A nanobody against an acyl carrier-related protein from Ruminiclostridium: review of edits at the interface

The surface to be bound here is small, largely helical and crowded with charge. Basic and acidic side chains alternate across it, with a few greasy ones between them, so a binder has to match each charge with its opposite while still finding something hydrophobic to bury. The target is the peptide maturation system acyl carrier-related protein from Ruminiclostridium, and the sequence shown may be only one domain of it. The binder is a nanobody of 116 residues. Every structure and every outcome below was computed; nothing was measured in a laboratory.

Target sequence: MEHIENRLDDIFKKRFGIEMSPIKEAVRDKKLLGQEFGMPPRDLLYLFFDVEEKFSIKIPQEAVASGEFSTYDGICKIIDNELRNE
Starting nanobody sequence: EVKLVESGGGLVQPGGSLRLSCAASGSTIRKYIMGWYRQTPGKQRDLVADISRLGSTLYGDSVKGRFTISRDNTKNTVYLQMNSLKPEDTAVYYCYGFRGVDLRYWGQGTQVTVSS

Structure prediction before any mutation:
């Protein structure tokens, strides 16, 4: 996961100005749109497209529909699965 | 199944340049995120740079603007161009390939020493 987290954290820094490292352990399993993180819904859309571009993957619709693309950890699992799948 | 072999390390004076190469065998690197970490004795490995299969790069803060990662899928090789080298860049540099947590490969490392 370290390789995935390094690149994902860079997305948060560059897109949103958020340094994940000091807060990650407190928020990694929390809903990004929830109170603990407080991401506005528009920013989640930017995050989706940046993840696809920066990792060179296509996020499957079922991963979004199942709610996996809603937490830091869920996004890491999606990325891991898609890198293996092509 | 992917074997990674680094080369191009050595001794260089401050301000100098080196180009590291990482030759892969066993499988093509085309689908892998490829990159470099470095480690000094007694310290944790630091990310130097990595590059996605379509060319999106990531750099560690201490090397931005001085180092450039690239890949040549036809030669199955990844490069790290290191310019404006400083004594703080002295480390063993490890190539890695990553295609998910179960498909991670590391090279044996190449020493880079920056000293007067």
């Amino acid at each position: 996961m370290e390789h995935i987290e390094n690149r994902l954290d860079d997305i948060f820094k560059k897109r949103f100005g958020i340094e994940m490292s000091p807060i990650k352990e407190a928020v990694r399993d929390k809903k990004l749109l929830g109170q603990e993180f407080g991401m506005p819904p528009r920013d989640l859309l930017y995050l989706f497209f940046d993840v696809e571009e920066k990792f060179s993957i296509k996020i499957p619709q079922e991963a979004v529909a199942s709610g996996e693309f809603s937490t830091y950890d869920g996004i890491c699992k999606i990325i891991d699965n898609e890198l293996r799948n092509e | 199944e992917v074997k990674l072999v680094e080369s191009g390390g050595g001794l260089v004076q401050p301000g100098g340049s080196l180009r590291l190469s990482c030759a892969a065998s066993g499988s093509t690197i085309r689908k892998y995120i490829m990159g470099w970490y470095r480690q000094t004795p007694g310290k944790q490995r630091d990310l130097v740079a990595d590059i996605s299969r379509l060319g999106s790069t990531l750099y560690g803060d201490s090397v931005k603007g001085r180092f450039t990662i690239s890949r040549d899928n036809t030669k199955n090789t990844v490069y790290l161009q290191m310019n404006s080298l400083k004594p703080e860049d002295t480390a063993v540099y490890y190539c890695y390939g990553f295609r998910g947590v179960d498909l991670r490969y590391w090279g044996q490392g190449t020493q880079v020493t920056v000293s007067s």

Residues are numbered sequentially along each chain, not by an antibody scheme. In the starting model, CDR1 and CDR2 of the nanobody lay over target residues Arg7, Ser56 and Glu86, while CDR3 covered His3, Ile4, Asp80, Leu83 and Arg84. Each mutant was compared with the best design so far, called the parent sequence, and replaced it only when predicted to bind better.

1. The first mutant was K31D/D102S. Lys31, in CDR1 of the binder, lay against the target's Glu86 and formed a salt bridge with it; Asp102, in CDR3, only grazed the target's Arg84. With K31D/D102S in place, the target was predicted to be engaged far worse than by the parent sequence, which was kept. Neither new side chain could be placed reliably, so there were no new contacts to read. A likely reason is charge: Asp31 would set acid against Glu86, and Ser102 removes an acid from near Arg84.

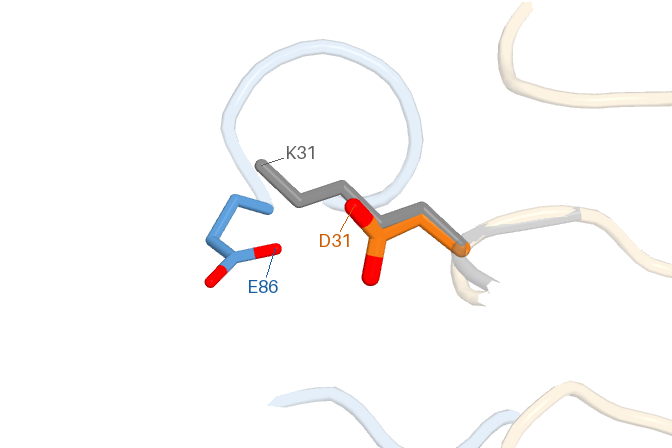
K31D close-up, with the old side chain in gray, the new one in orange and the target's Glu86 in blue; the variant is laid onto the earlier design's pose. Throughout, dashed lines are the polar contacts of just the one model drawn; a bond that most other predictions lack is treated as absent in the text.

2. The next mutant was R53S/G100N. Arg53, in CDR2, hydrogen-bonded through its side chain to the backbone of the target's Ser56 and rested on Ser56 and Glu86. Gly100, in CDR3, made only light contact with Asp80, Leu83 and Arg84. With R53S/G100N, predicted binding came out much weaker than for the parent sequence, which stayed in place. The modelled positions of both new residues were too uncertain to interpret. Serine is short and uncharged, so it probably could not replace arginine beside Glu86; the share owed to Asn100 is unknown.

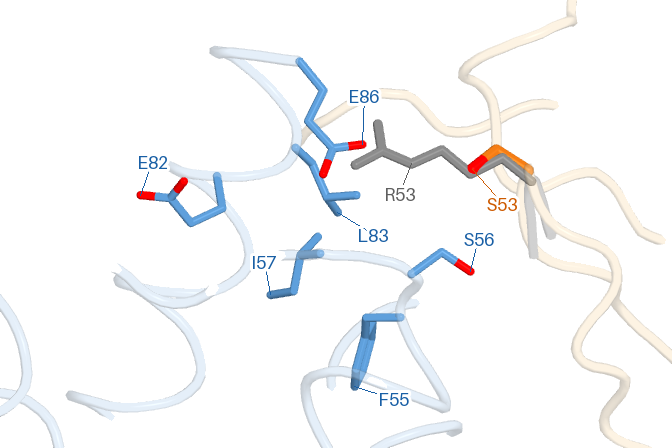
R53S close-up, with the target's Ser56, Glu86 and neighboring residues.

3. F98W/G100Y changed two CDR3 positions. Phe98 was buried against the target's His3, Ile4 and Leu83, and Gly100 lightly touched Asp80, Leu83 and Arg84. For F98W/G100Y, the computed verdict was severe impairment, and the parent sequence was retained. Neither aromatic newcomer had a trustworthy placement. Both are larger than the residues they replaced, so crowding is a reasonable inference, although the pair does not show which edit mattered more.

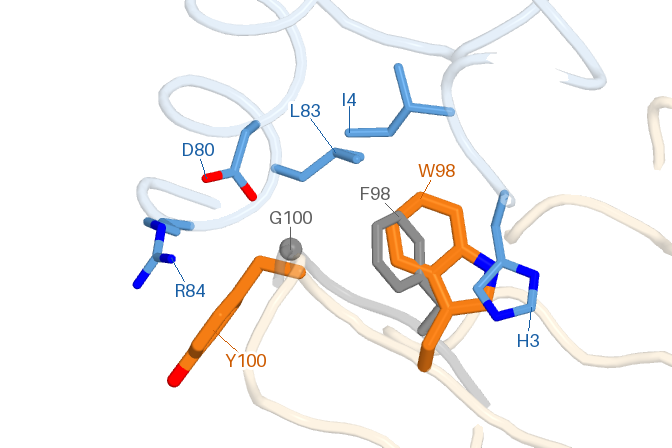
F98W/G100Y close-up, with the target's His3, Ile4, Asp80, Leu83 and Arg84.

4. R53K/R104E returned to position 53, where Arg53 touched the target's Ser56 and Glu86, and also changed Arg104 in CDR3, which made slight contact with His3. Owing to R53K/R104E, the complex was predicted to strengthen by a large margin, and both edits were carried forward. Lys53 lay against Ser56 and formed a salt bridge with Glu86, while Glu104 hydrogen-bonded to His3. The binder's Leu47 lost its contact with Asn6. The new polar pairings plausibly outweighed that loss, but the two edits were not tested apart.

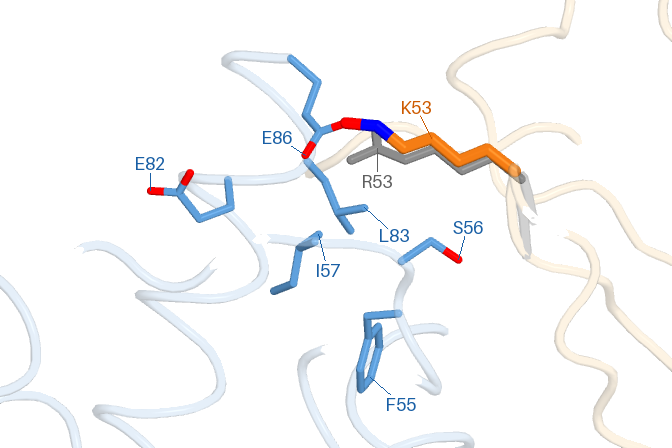
R53K close-up, with the target's Ser56, Glu86 and neighboring residues.

5. S56N/V101T came next. Ser56 of the binder, in CDR2, hydrogen-bonded to the target's Arg7 through both backbone and side chain and rested on Lys54. Val101, in CDR3, lay against Met1 and Asp80, with backbone hydrogen bonds to Asp80 and Arg84. Once S56N/V101T was considered, binding was expected to increase clearly relative to the parent sequence, and both edits were kept. Asn56 retained the backbone bond to Arg7 and the contact with Lys54, but not the side-chain bond. Thr101 kept its backbone bonds and added a side-chain hydrogen bond to Asp80, at the cost of Val101's packing. A backbone bond from the binder's Leu54 to the target's Ser56 also disappeared. Threonine's polar side chain suits acidic Asp80, which may explain part of the gain.

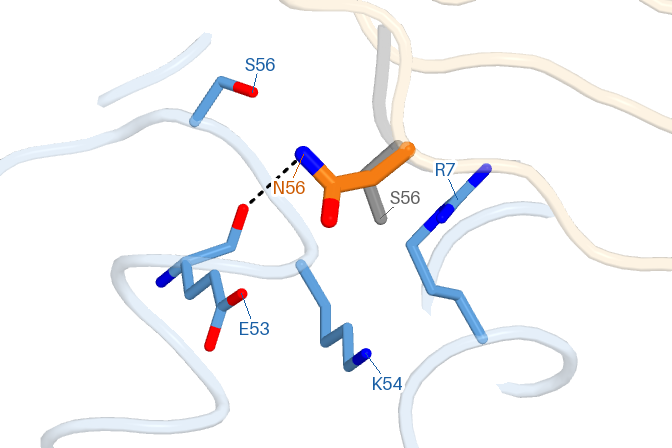
S56N close-up, with the target's Arg7, Glu53, Lys54 and Ser56.

6. L54F/L58F enlarged two CDR2 leucines. Leu54 rested on the target's Ser56, and Leu58 on Asn6, Arg7 and Asp10. Under L54F/L58F, predicted affinity for the target went down sharply, so the parent sequence stood. Yet both phenylalanines touched the same target residues as the leucines had. The listed contacts therefore do not explain the drop; the extra bulk may fit poorly, but that is only a guess.

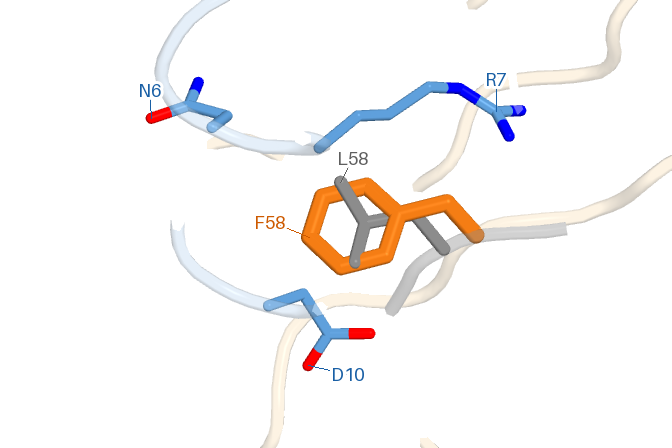
L58F close-up, with the target's Asn6, Arg7 and Asp10.

7. D50E/F98Q altered one charged and one greasy position. Asp50, in CDR2, met the target's Arg7 with a salt bridge and a backbone hydrogen bond, while Phe98 filled the patch formed by His3, Ile4 and Leu83. With D50E/F98Q in place, the target was modelled as engaged far worse than by the parent sequence, which was kept. Neither new side chain was positioned with confidence. Glu50 keeps the negative charge, so the clearer suspect is Gln98, which puts a polar group where an aromatic ring had been buried.

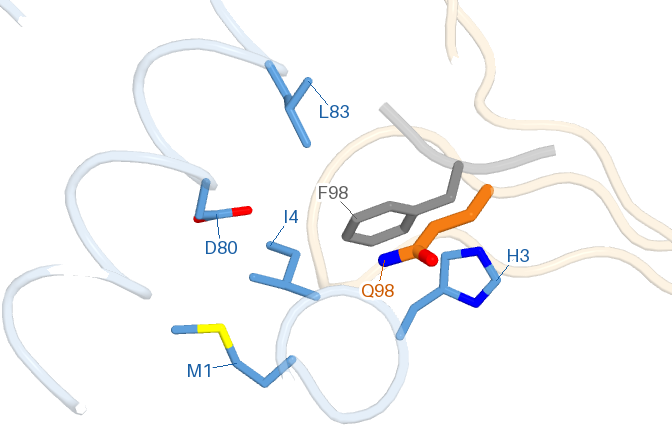
F98Q close-up, with the target's Met1, His3, Ile4, Asp80 and Leu83.

8. L54Q/G100R placed a polar residue at Leu54, which lay on the target's Ser56, and a basic one at Gly100, which brushed Asp80, Leu83 and Arg84. With L54Q/G100R, predicted binding came out far weaker than for the parent sequence, and neither edit was adopted. Gln54 still rested on Ser56, but Arg100 sat against Arg84, like charge beside like. Elsewhere, Lys31 lost a hydrogen bond to the backbone of Glu86, and Ile33 and Phe98 both lost contact with Leu83. Repulsion between the two arginines is a plausible contributor.

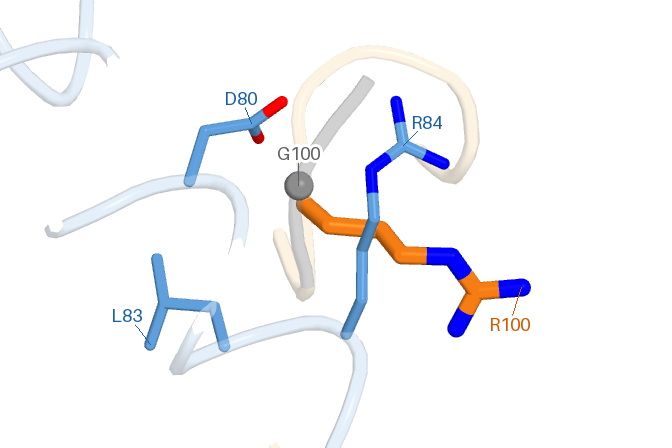
G100R close-up, with the target's Asp80, Leu83 and Arg84.

9. F98D/T101R again changed CDR3. Phe98 was buried against the target's His3, Ile4 and Leu83; Thr101 hydrogen-bonded through its backbone to Asp80 and Arg84 and through its side chain to Asp80. For F98D/T101R, the predicted verdict was strong impairment, leaving the parent sequence unchanged. No dependable position emerged for either replacement. An acid at position 98 is poorly suited to the hydrophobic surface of Ile4 and Leu83, though the effect of Arg101 cannot be separated from it.

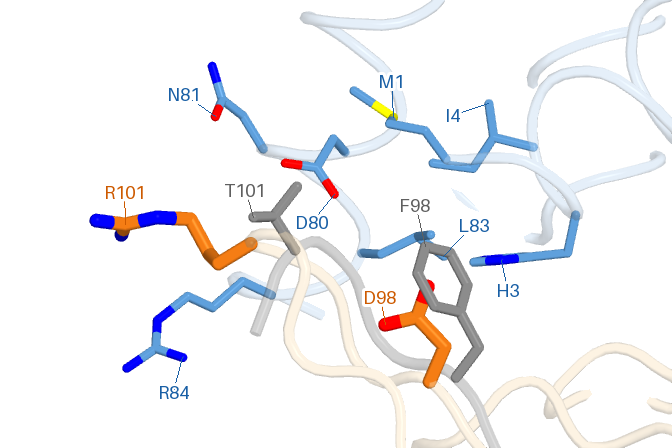
F98D/T101R close-up, with the target's His3, Ile4, Asp80, Leu83 and Arg84 among the residues drawn.

10. D50N/S52I changed two neighbors in CDR2. Asp50 held the target's Arg7 by a salt bridge and a backbone hydrogen bond, and Ser52 hydrogen-bonded to the target's Ser56. Owing to D50N/S52I, the complex was predicted to weaken greatly, and the parent sequence remained. The model gave no reliable placement for either residue. Asn50 lacks the charge that paired with Arg7, and the side chain of Ile52 cannot hydrogen-bond to Ser56; either loss could contribute.

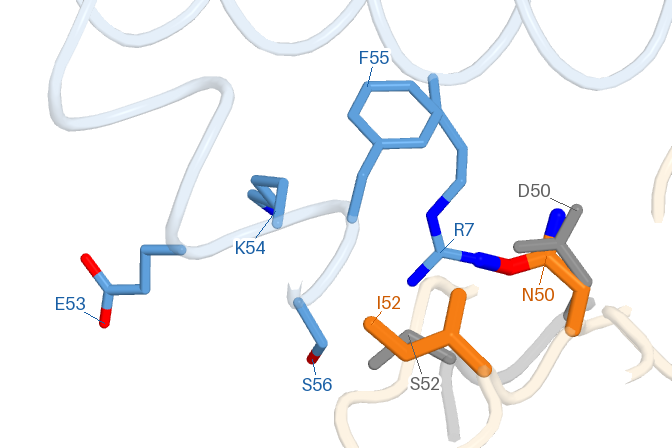
D50N/S52I close-up, with the target's Arg7, Phe55, Ser56 and neighboring residues.

11. F98E/G100N combined a new acid at Phe98, which lay on the target's His3, Ile4 and Leu83, with asparagine at Gly100, which lightly touched Asp80, Leu83 and Arg84. Once F98E/G100N was considered, binding was expected to decrease greatly relative to the parent sequence, so nothing was carried forward. Both side chains were left without a credible position. A charged group in place of a buried aromatic ring is the likelier problem, but Asn100 may have added to it.

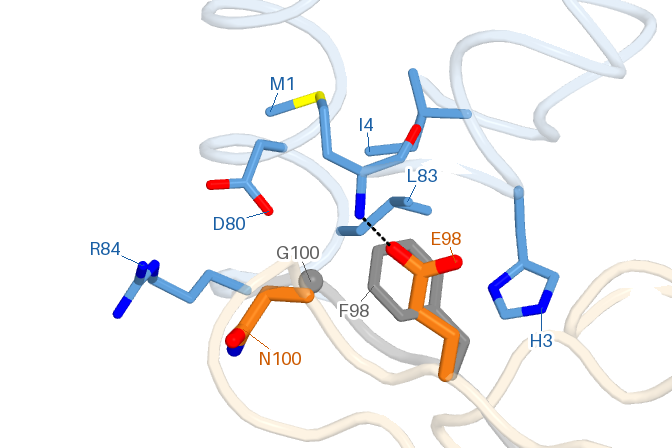
F98E/G100N close-up, with the target's His3, Ile4, Asp80, Leu83 and Arg84 among the residues drawn.

12. S52T/R99K made two conservative edits. Ser52 hydrogen-bonded to the target's Ser56, and Arg99, in CDR3, hydrogen-bonded through its side chain to the backbone of Leu83, Arg84 and Glu86. Under S52T/R99K, predicted affinity for the target went up clearly, and both edits joined the parent sequence. Thr52 kept the bond to Ser56 and gained contact with Arg7 and Phe55. Lys99 kept all three backbone partners and also lay against Glu86. Tyr37 gained a hydrogen bond to His3, while Lys31 lost one to the backbone of Glu86. Threonine's extra methyl group plausibly helped, but the pair was not split.

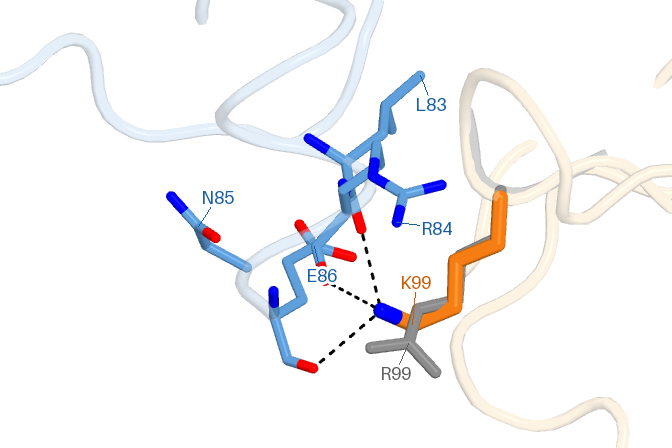
R99K close-up, with the target's Leu83, Arg84, Asn85 and Glu86.

13. I51T/E104L changed Ile51, a CDR2 residue that slightly touched the target's Arg7, and Glu104, which hydrogen-bonded to His3. With I51T/E104L in place, the target was predicted to be engaged far worse than by the parent sequence, which was retained. Thr51 touched Arg7 as lightly as before, and Leu104 lay against His3 without the hydrogen bond. Tyr37 exchanged its bond to His3 for one to Glu2, and Leu47 lost contact with Asn6. Losing a polar partner for His3 may have mattered, though this seems a small cause for so large a drop.

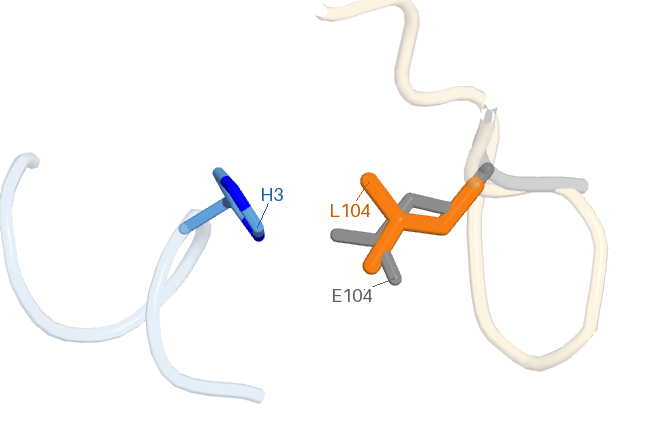
E104L close-up, with the target's His3.

14. K99H/E104Y replaced Lys99, which bonded to the backbone of the target's Leu83, Arg84 and Glu86 and rested on Glu86, and Glu104, the hydrogen-bonding partner of His3. With K99H/E104Y, predicted binding came out far weaker than for the parent sequence, which was kept. Neither ring could be located with confidence. Histidine is shorter than lysine and tyrosine lacks glutamate's charge, so both sites may have lost what they had; the result does not divide the blame.

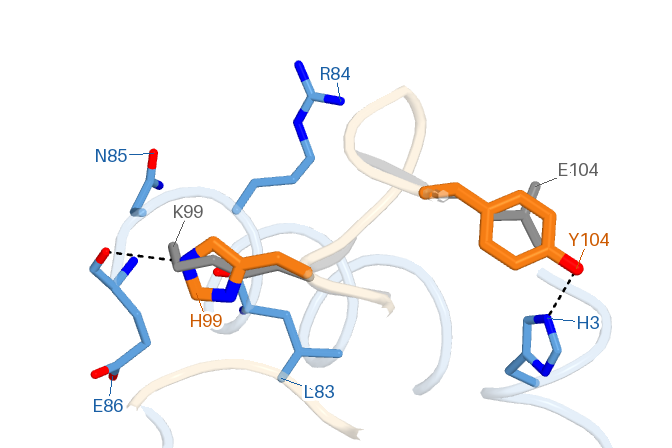
K99H/E104Y close-up, with the target's His3, Leu83, Arg84 and Glu86 among the residues drawn.

15. K99R/G100S put arginine back at Lys99, which reached the backbone of the target's Leu83, Arg84 and Glu86, and serine at Gly100, which skimmed Asp80, Leu83 and Arg84. For K99R/G100S, the predicted verdict was impairment, plain but not drastic, and the parent sequence stayed. Arg99 bonded only to the backbone of Arg84 and Glu86, losing Leu83 and its packing against Glu86. Ser100 rested on Arg84, and Asp102 gained a salt bridge with Arg84, but Thr101 lost its backbone bond there. The new salt bridge apparently did not repay the losses.

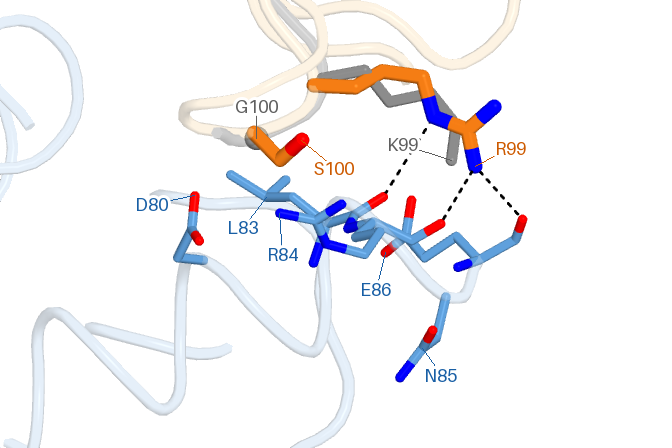
K99R/G100S close-up, with the target's Asp80, Leu83, Arg84 and Glu86 among the residues drawn.

16. D50Q/G100M changed Asp50, still joined to the target's Arg7 by a salt bridge and a backbone hydrogen bond, and Gly100, still in light contact with Asp80, Leu83 and Arg84. Owing to D50Q/G100M, the complex was predicted to weaken severely, and the parent sequence was not replaced. Neither side chain settled into a reliable position. Gln50 is neutral and cannot form the salt bridge with Arg7, which is a sufficient suspicion, though Met100 also adds bulk at a glycine.

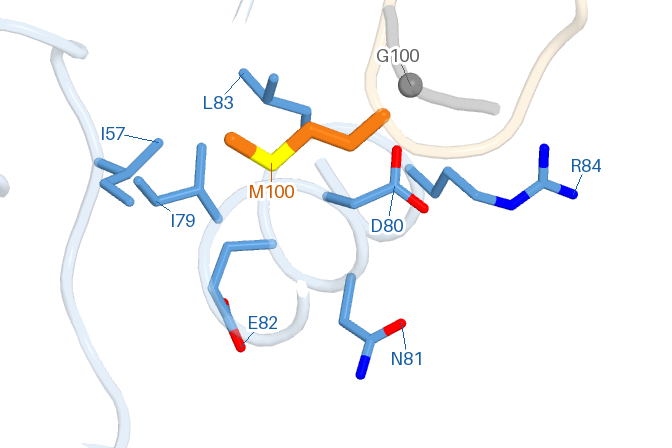
G100M close-up, with the target's Asp80, Leu83, Arg84 and neighboring residues; the variant is laid onto the earlier design's pose.

The best design overall was therefore the parent sequence produced by S52T/R99K. It differs from the start by S52T, R53K, S56N, R99K, V101T and R104E, and is predicted to bind far better than the start. Whether it binds in reality is unknown.

Final nanobody sequence: EVKLVESGGGLVQPGGSLRLSCAASGSTIRKYIMGWYRQTPGKQRDLVADITKLGNTLYGDSVKGRFTISRDNTKNTVYLQMNSLKPEDTAVYYCYGFKGTDLEYWGQGTQVTVSS

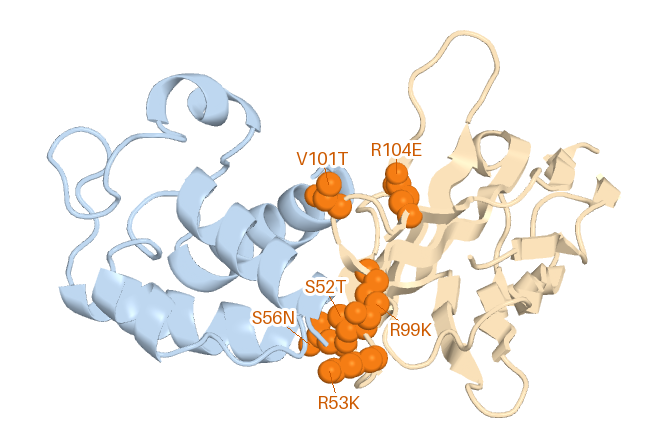
The whole final complex, with the target in pale blue, the binder in pale orange and the side chains that differ from the start as orange spheres.

What this target wants from a binder, as far as the predictions go, is matched charge around a small greasy center. At position 98 they favor phenylalanine against His3, Ile4 and Leu83: tryptophan, glutamine, aspartate and glutamate all fared far worse, though always alongside another edit. At position 50 they favor aspartate facing Arg7; glutamate, asparagine and glutamine all accompanied large losses, so negative charge alone may not be enough.

Near Glu86, the predictions favor basic side chains at 31, 53 and 99. Lysine at 53 and 99 came in with improvements, while serine at 53 and histidine at 99 came with large losses. Acid at 31 is best avoided. Small polar residues suit the middle of the site: threonine at 52, beside Ser56, and at 101, beside Asp80. Asparagine at 56 keeps the backbone bond to Arg7. Glutamate at 104 suits His3 better than leucine or tyrosine appeared to. Leucine is the safer choice at 54 and 58, although the contacts do not show why.

Glycine at 100 deserves caution. Asparagine, tyrosine, arginine, serine and methionine were all tried there, and every mutant carrying one was predicted to be worse, but none was tested alone. Of these, arginine has the clearest objection, since it meets Arg84 with like charge. Because every mutant carried two edits, testing them singly would be the most useful way to firm up these preferences.